Fitting a nanobody to a cupin protein

A lysine projects from a loop of the target, a cupin domain-containing protein from Bacteroidota, and the starting nanobody meets its positive charge with a cluster of acidic side chains. Every structure and outcome here is predicted by computation, and no binding has been measured.

Target sequence: MRNLILTIGLFTTLMSGTAYAQQSGVTRTDLQRHTIEAAGYETIQARIDLEPGTSVGMHSHPGEEVIYVLEGIFEYQLEGEDPVILKAGEVLFVPAGKNHSAKNIGAVKASELATYIVRKDKPLLLFKK

Starting nanobody: EVQLVESGGGLVQAGESLRLSCAASGSISTGAIFGWYRQPPGKQREGVAAIDDDDEQFYAESVKGRFAISKANAKNTVYLQMNSLRPEDTAVYYCKVYQGSRDYWGQGTQVTVSS

The predicted pose of the binder on its target:
Amino acid sequence: MRNLILTIGLFTTLMSGTAYAQQSGVTRTDLQRHTIEAAGYETIQARIDLEPGTSVGMHSHPGEEVIYVLEGIFEYQLEGEDPVILKAGEVLFVPAGKNHSAKNIGAVKASELATYIVRKDKPLLLFKK
Amino acid sequence: EVQLVESGGGLVQAGESLRLSCAASGSISTGAIFGWYRQPPGKQREGVAAIDDDDEQFYAESVKGRFAISKANAKNTVYLQMNSLRPEDTAVYYCKVYQGSRDYWGQGTQVTVSS
Repeated sequence: MRNLILTIGLFTTLMSGTAYAQQSGVTRTDLQRHTIEAAGYETIQARIDLEPGTSVGMHSHPGEEVIYVLEGIFEYQLEGEDPVILKAGEVLFVPAGKNHSAKNIGAVKASELATYIVRKDKPLLLFKK
Repeated sequence: EVQLVESGGGLVQAGESLRLSCAASGSISTGAIFGWYRQPPGKQREGVAAIDDDDEQFYAESVKGRFAISKANAKNTVYLQMNSLRPEDTAVYYCKVYQGSRDYWGQGTQVTVSS
């Protein structure tokens, strides 16, 4: 039996302690969170679901984000770069601190798997004003 | 500026088929994403199908296997073939195109499916 007790405890703490910003048509499902050896970092995985026409505005993370598109059509905008359109099976790397946004530009639900490698002592999302 | 005009709606009986057309005029950019949406009576507009620049098609679960989206690039026209229609498919159907970080909507065409 794997170390489910520790994972469940971390998962429960994540769901309880996560600063979950409710946005219309955007659902964030926390999947796992683990401390990384030395350096004050953790890895976080979440599934982000966007209803058609919804978006997550410009924001950054205190570390890198690795995105794998699960379904639907996303437009990603990294600040200062041209937008990119990605669909299932396609990937995006977001450098630490890079402002970016995501939009569901299709007519059906879009989903991504987001993997973060981020500072433990910082908020996961810092929205640009 | 882009304009979209839907056509092909009407009254049909359950089990019958309809084909909707969406004619686009104006400049259509590379990478444009076309979609069909519908607004059932008394409900919010919902997505039905989408087709991208690579002709990959996407469908809502409620219409998979019954509806088919396609596009004729030479005519800037997008189609929705609706087979095995049900009363719950009754709605105003809208075409949309996304390009240049903007949505452009048609005016809609009514589809009514009687039992």

Residues are numbered sequentially along each chain, without an antibody numbering scheme. The lysine is target Lys87, which forms salt bridges with Asp52, Asp54 and Glu56 in the binder's CDR2. Binder Phe58 lies against target Gly72 and Ile73, and Ile33 in CDR1 also rests on that isoleucine. Framework Tyr37 hydrogen bonds to the backbone of target Gly106 and leans on Ala107. In CDR3, Tyr98 hydrogen bonds to target Glu75 and lies against both it and Ile105.

Each step makes substitutions in the running best, initially this starting design, and is judged against it.

Problem 1. What does Ser101Tyr do in CDR3?

Solution. The modelled interface deteriorates sharply. The serine only grazes target Glu75, yet with tyrosine the nanobody cannot be placed reliably. The ring may be hard to accommodate, though no new contacts are available to test that idea. The starting design stays.

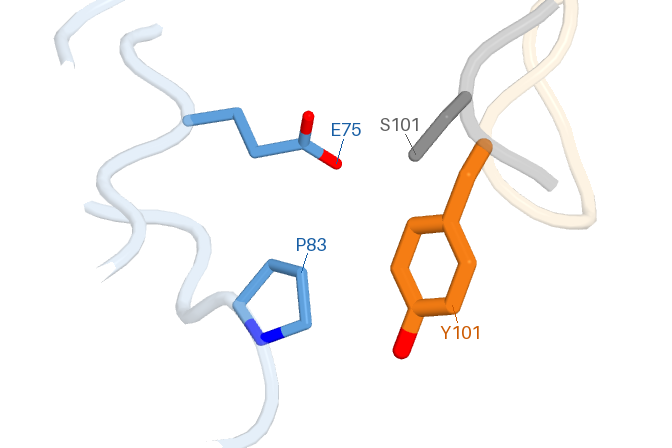
Ser101Tyr is shown with target Glu75 and Pro83, with the old side chain gray, the new one orange and target residues blue. The close-ups each come from a single predicted structure, whose polar contacts are dashed; the text counts only contacts that most of the models share.

Problem 2. How does Ala50Pro in CDR2 fare?

Solution. It is expected to hurt badly and is dropped. The alanine just reaches target Ala107, while the variant has no dependable binding position. Proline restricts the backbone and lacks an amide hydrogen, so it may distort the start of CDR2.

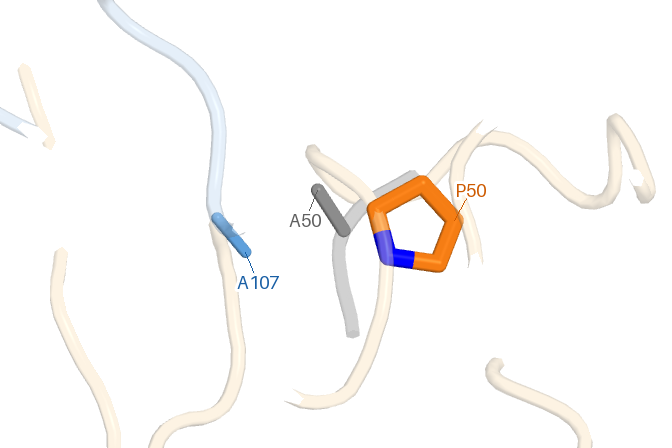
Ala50Pro is shown beside target Ala107.

Problem 3. What follows from Glu56Tyr in CDR2?

Solution. The modelled interface deteriorates greatly, so glutamate stays. It lies along target Lys87 and pairs with its charge. Tyrosine is bulkier and cannot form that salt bridge, and either difference could explain why the predicted placement becomes uncertain.

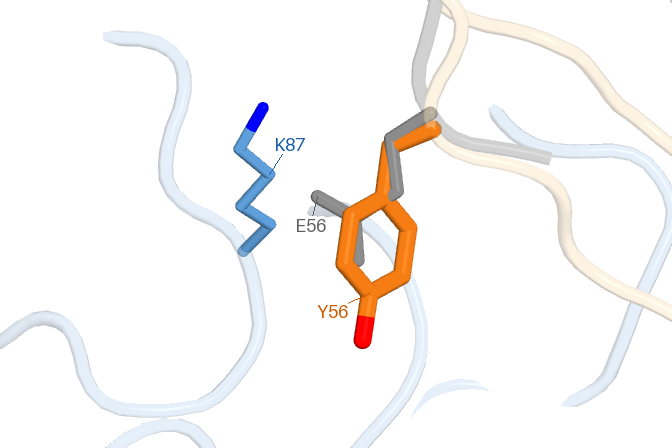
Glu56Tyr is shown with target Lys87.

Problem 4. What happens with Ile33Met/Glu56Gln/Ser101Gln, spread across the CDRs?

Solution. The set is expected to hurt and is not kept. Methionine still rests on target Ile73, and Gln101 gains a hydrogen bond to target Gln77. However, neutral Gln56 loses the salt bridge and only brushes Lys87, while binder Phe58 slips off Ile73. These losses plausibly outweigh the new bond, although no substitution is isolated.

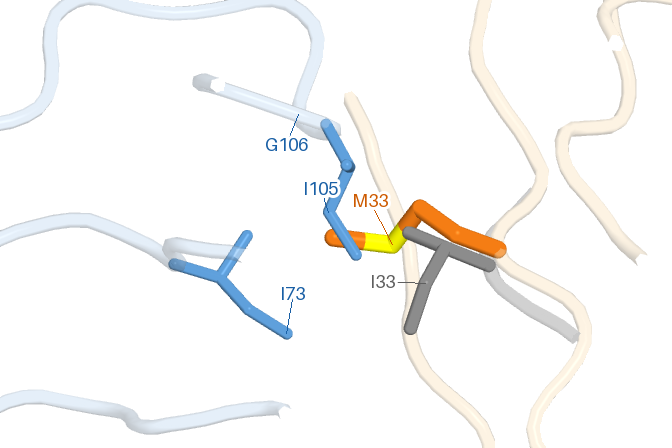
Ile33Met is shown with target Ile73, Ile105 and Gly106.

Problem 5. How does the design respond to Tyr59Thr/Tyr98Asp, in CDR2 and CDR3?

Solution. The modelled interface deteriorates severely, with no trustworthy placement, and both tyrosines stay. Tyr59 only skims target Val108, whereas Tyr98 engages Glu75 and Ile105. Aspartate would remove that ring and bring a negative charge toward Glu75, a likely problem, though Thr59 may contribute.

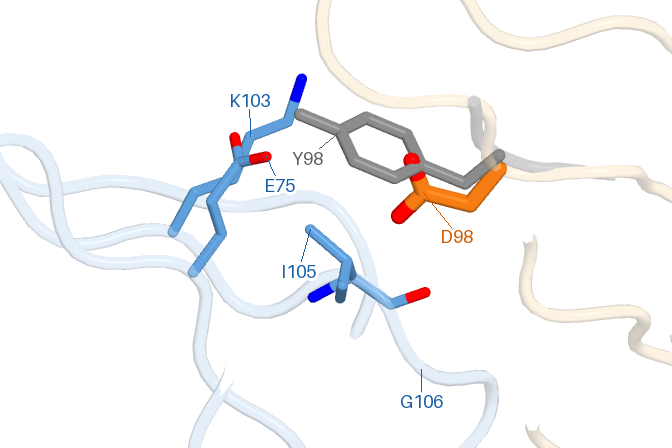
Tyr98Asp, laid onto the earlier design's pose, is shown with target Glu75, Lys103, Ile105 and Gly106.

Problem 6. What comes of Ala50Met/Phe58Leu in CDR2 combined with Tyr98Leu?

Solution. This combination is expected to hurt greatly and is discarded. The complex is too uncertain to read new contacts from. Methionine adds bulk near target Ala107, Leu58 removes the flat ring over Gly72 and Ile73, and Leu98 cannot hydrogen bond to Glu75. Any of these could matter.

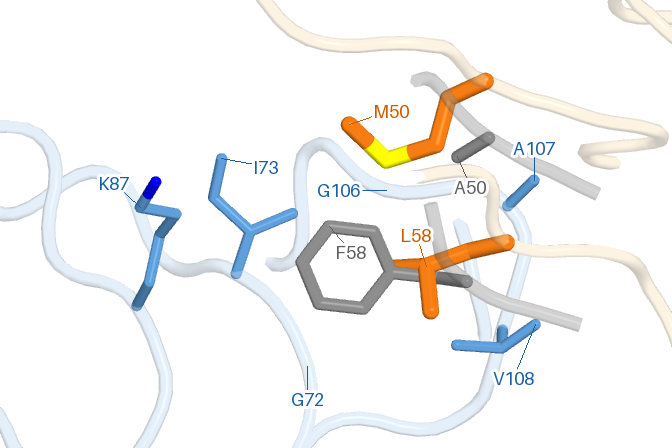
Phe58Leu and Ala50Met are shown with target Gly72, Ile73, Gly106, Ala107 and Val108.

Problem 7. What is the effect of Ile33Thr/Tyr98Phe, in CDR1 and CDR3?

Solution. The modelled interface deteriorates drastically, and the pair is set aside. Threonine offers less nonpolar surface to target Ile73. Phenylalanine keeps the ring but lacks the hydroxyl that can bond to Glu75. With no settled position for the variant, the share of each loss is unknown.

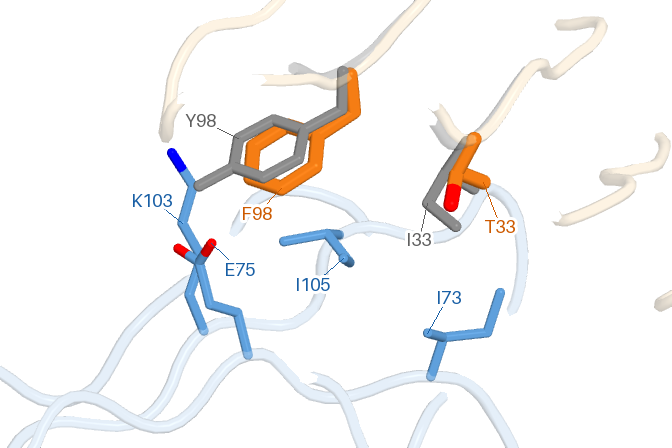
Tyr98Phe and Ile33Thr, laid onto the earlier design's pose, are shown with target Ile73, Glu75 and Ile105.

Problem 8. Where does Glu56Leu/Phe58Asp/Tyr98Asp lead, with changes in CDR2 and CDR3?

Solution. It is expected to hurt severely and goes no further. Leucine cannot pair with the charge of target Lys87, Asp58 would face nonpolar Ile73, and Asp98 would approach acidic Glu75. Each looks mismatched, but the predicted arrangement is too doubtful to separate them.

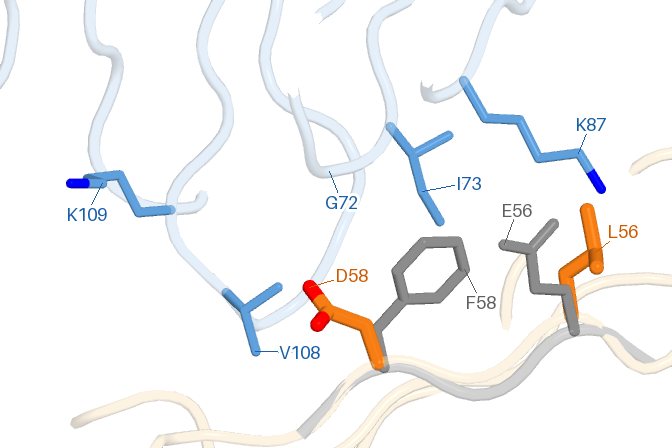
Phe58Asp and Glu56Leu, laid onto the earlier design's pose, are shown with target Gly72, Ile73, Lys87 and Val108.

Problem 9. How does Asp54Ser/Tyr98Asn fare, in CDR2 and CDR3?

Solution. The modelled interface deteriorates sharply, leaving the running best unchanged. Serine gives up a salt bridge to target Lys87. Asparagine can donate hydrogen bonds but may be too short to replace the ring against Glu75 and Ile105. No reliable placement emerges to confirm either explanation.

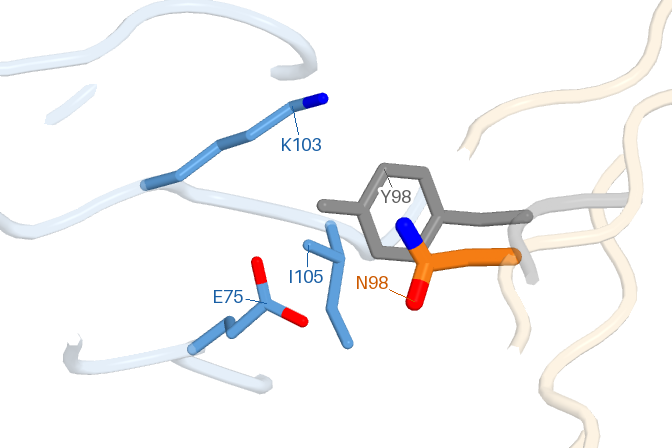
Tyr98Asn is shown with target Glu75, Lys103 and Ile105.

Problem 10. What does Ile33Leu/Asp52Pro/Tyr59Ser do across CDR1 and CDR2?

Solution. The set is expected to hurt badly and is dropped, with its binding position unresolved. Pro52 removes a salt bridge to target Lys87 and could reshape CDR2. It is a natural suspect, but the altered branching beside target Ile73 and the lost ring near Val108 cannot be excluded.

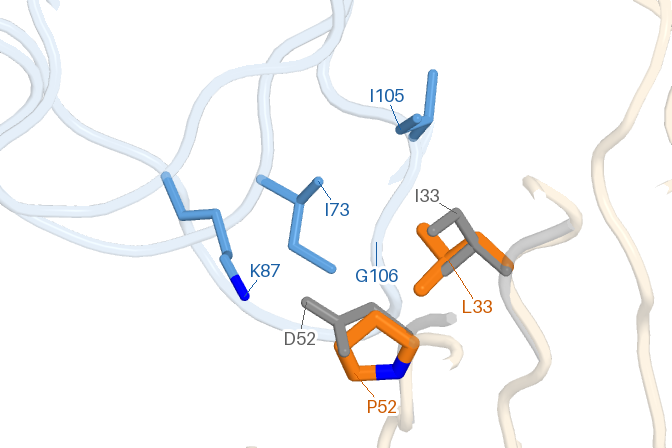
Ile33Leu and Asp52Pro, laid onto the earlier design's pose, are shown with target Ile73, Lys87 and Ile105.

Problem 11. What results from Ala50Trp in CDR2 with Tyr98Lys/Ser101Leu in CDR3?

Solution. The modelled interface deteriorates greatly, and none is retained. Lys98 could in principle pair with target Glu75, but it replaces a ring that also covers Ile105. Tryptophan may crowd target Ala107, and leucine replaces a small polar residue near Glu75. The nanobody's placement is too uncertain to assign a cause.

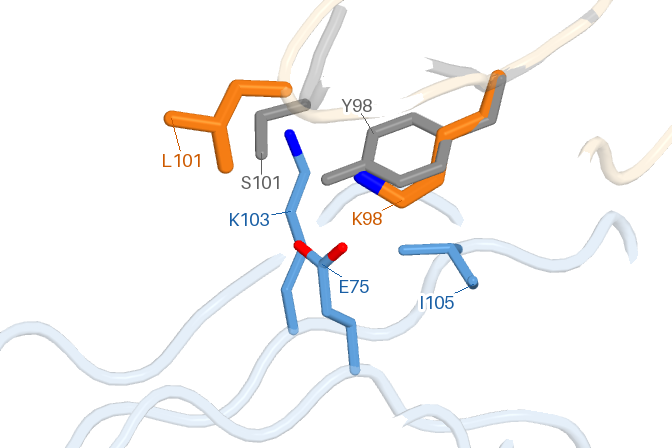
Tyr98Lys and Ser101Leu, laid onto the earlier design's pose, are shown with target Glu75, Lys103 and Ile105.

Problem 12. What happens with Ile33Thr/Asp54Glu/Glu56Asp, in CDR1 and CDR2?

Solution. These substitutions are expected to hurt and are not kept. Both exchanged acids still form salt bridges with target Lys87, but the shorter Asp56 no longer lies along it. Thr33 only grazes target Ile73 and Ile105. Preserving charge apparently does not make up for looser packing.

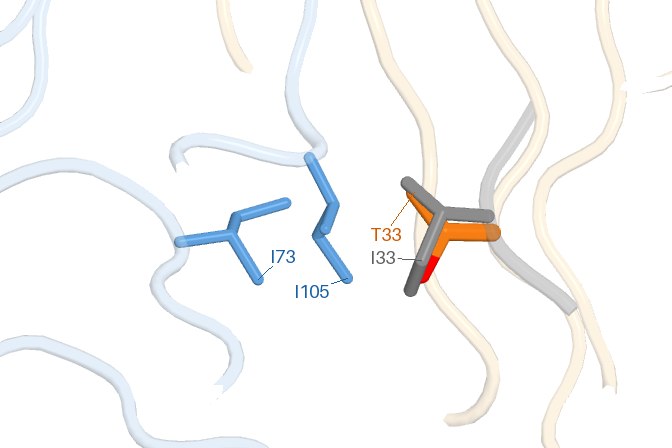
Ile33Thr is shown with target Ile73 and Ile105.

Problem 13. What does Asp54Ser do by itself in CDR2?

Solution. The modelled interface is essentially unchanged, and the running best keeps aspartate. Serine trades the salt bridge to target Lys87 for a hydrogen bond, which may suffice while binder Asp52 and Glu56 still supply negative charge. This points to Tyr98Asn, alone or in combination, as the trouble in step 9.

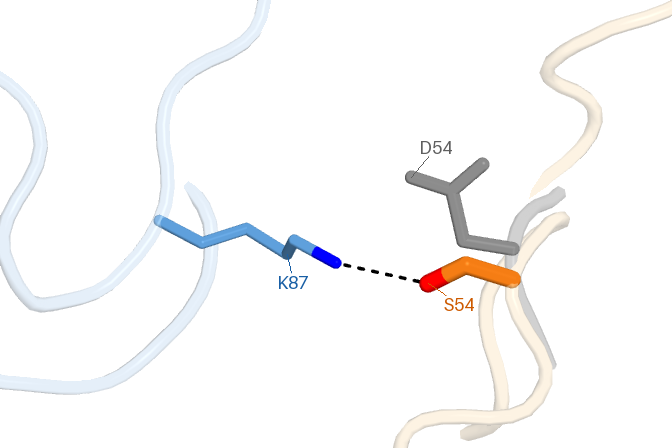
Asp54Ser is shown with target Lys87.

Problem 14. How does Tyr98His in CDR3 fare?

Solution. The modelled interface improves, and this becomes the running best. Histidine keeps the hydrogen bond to target Glu75 and the packing against Ile105, though it lies less closely on Glu75. Binder Asp103 gains a salt bridge to target Lys103, while binder Glu56 loses its packing along Lys87. A smaller ring that still donates a hydrogen bond may let CDR3 settle more favorably.

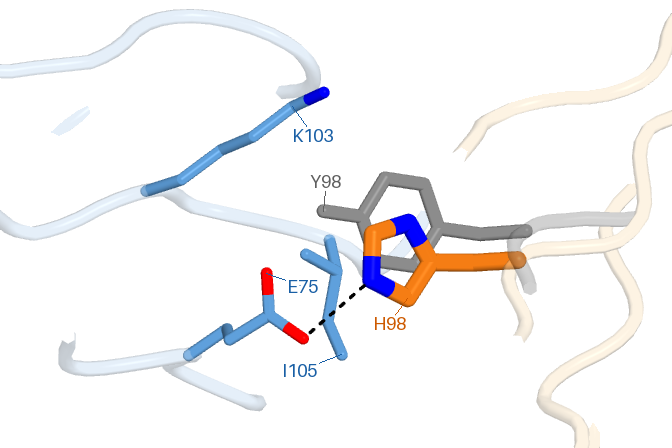
Tyr98His is shown with target Glu75, Lys103 and Ile105.

Problem 15. What follows from Gly31Lys/Gly35Ala in CDR1?

Solution. The pair is expected to help greatly and joins His98 in the running best. Lys31 only brushes target Ile85, as the glycine did. Ala35 adds a light touch on target Ala107, and binder Tyr37 gains a hydrogen bond to the backbone of target Gly53. These modest changes do not fully explain the gain. Replacing flexible glycines may steady CDR1, but neither substitution can be credited alone.

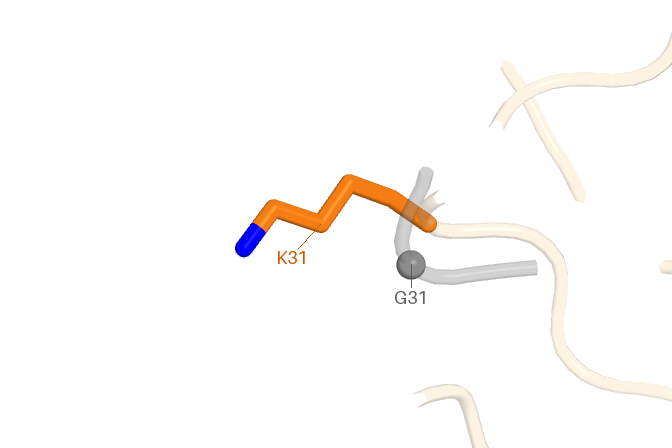
Gly31Lys is shown, with no target residue close enough to be drawn.

Problem 16. What is the effect of Ile33Val/Lys96Arg, in CDR1 and CDR3?

Solution. The modelled interface holds about level, so neither is adopted here. In the running best, Ile33 now rests on target Ile105, and valine does the same. Arginine preserves the hydrogen bond that Lys96 makes to the backbone of Ile105. Each replacement seems to do its predecessor's job.

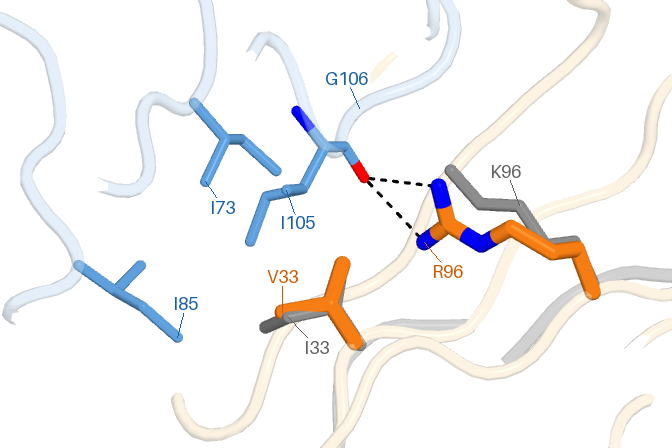
Ile33Val and Lys96Arg are shown with target Ile73, Ile85, Ile105 and Gly106.

Problem 17. What comes of Ile33Val/Asp53Gly/Gly100Arg, spread across the CDRs?

Solution. The modelled interface improves, and all are carried forward. Val33 keeps the contact with target Ile105, and binder Glu56 again lies along Lys87. Binder positions 53 and 100 make no lasting contact before or after, so the contacts leave the gain largely unexplained. Loop shape or the more positive overall charge might contribute.

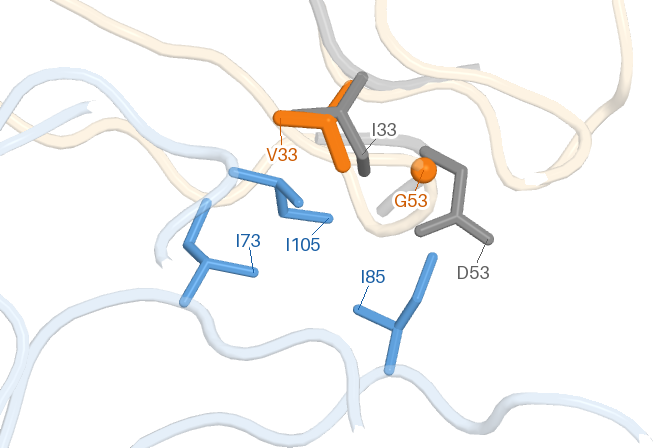
Ile33Val and Asp53Gly are shown with target Ile73, Ile85 and Ile105.

Problem 18. How does the design respond to Ser101Phe in CDR3?

Solution. It is expected to hurt, and serine stays. The serine skims target Glu75 and Pro83, whereas phenylalanine presses against Gln77 and Pro83. The added packing does not explain the decline, though tyrosine's result in step 1 also suggests that a large ring fits poorly here.

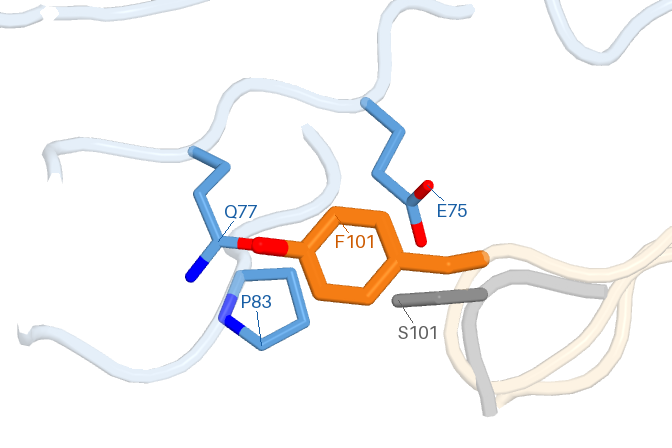
Ser101Phe is shown with target Glu75, Gln77 and Pro83.

The best design overall comes from step 17 and carries Gly31Lys/Ile33Val/Gly35Ala/Asp53Gly/Tyr98His/Gly100Arg. Its modelled interface is greatly improved over the start and is predicted with confidence.

Final nanobody: EVQLVESGGGLVQAGESLRLSCAASGSISTKAVFAWYRQPPGKQREGVAAIDGDDEQFYAESVKGRFAISKANAKNTVYLQMNSLRPEDTAVYYCKVHQRSRDYWGQGTQVTVSS

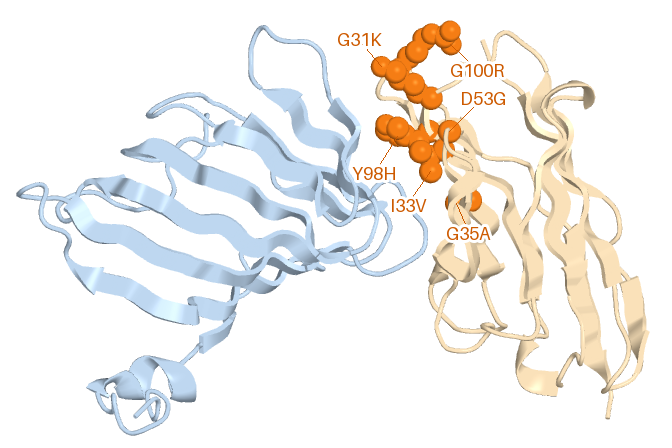
The whole final complex is shown with the target pale blue, the binder pale orange and the side chains that differ from the start as orange spheres.

The predictions favor a binder that meets target Lys87 with acidic side chains at positions 52, 54 and 56. Glutamate at 56 provides both charge and packing, while 54 also tolerates serine. Binder Asp103 supplies a further acid opposite target Lys103. At binder position 98 they favor histidine, a compact ring that hydrogen bonds to target Glu75 and lies against Ile105.

The final model covers the target's nonpolar surface with Phe58 over Gly72, Ile73 and Val108, a small Ala50 against Gly106, and Tyr37 against Pro52 and Ala107. Binder position 33 suits valine or isoleucine against target Ile105. Exposed target backbone takes hydrogen bonds from binder Tyr37 at Gly106 and from Lys96, or an arginine there, at Ile105. The predictions also favor keeping Lys31 with Ala35, and Gly53 and Arg100 with Val33, as these binder residues arrived in groups.

They argue against large aromatic rings at binder position 101, proline at 50 and tyrosine at 56. Less certainly, because the evidence comes from combined substitutions, they disfavor other uncharged residues at 56, bulk at 50, proline at 52, threonine at 33, loss of the ring at 58, and any residue at 98 that lacks either a ring or a hydrogen bond donor.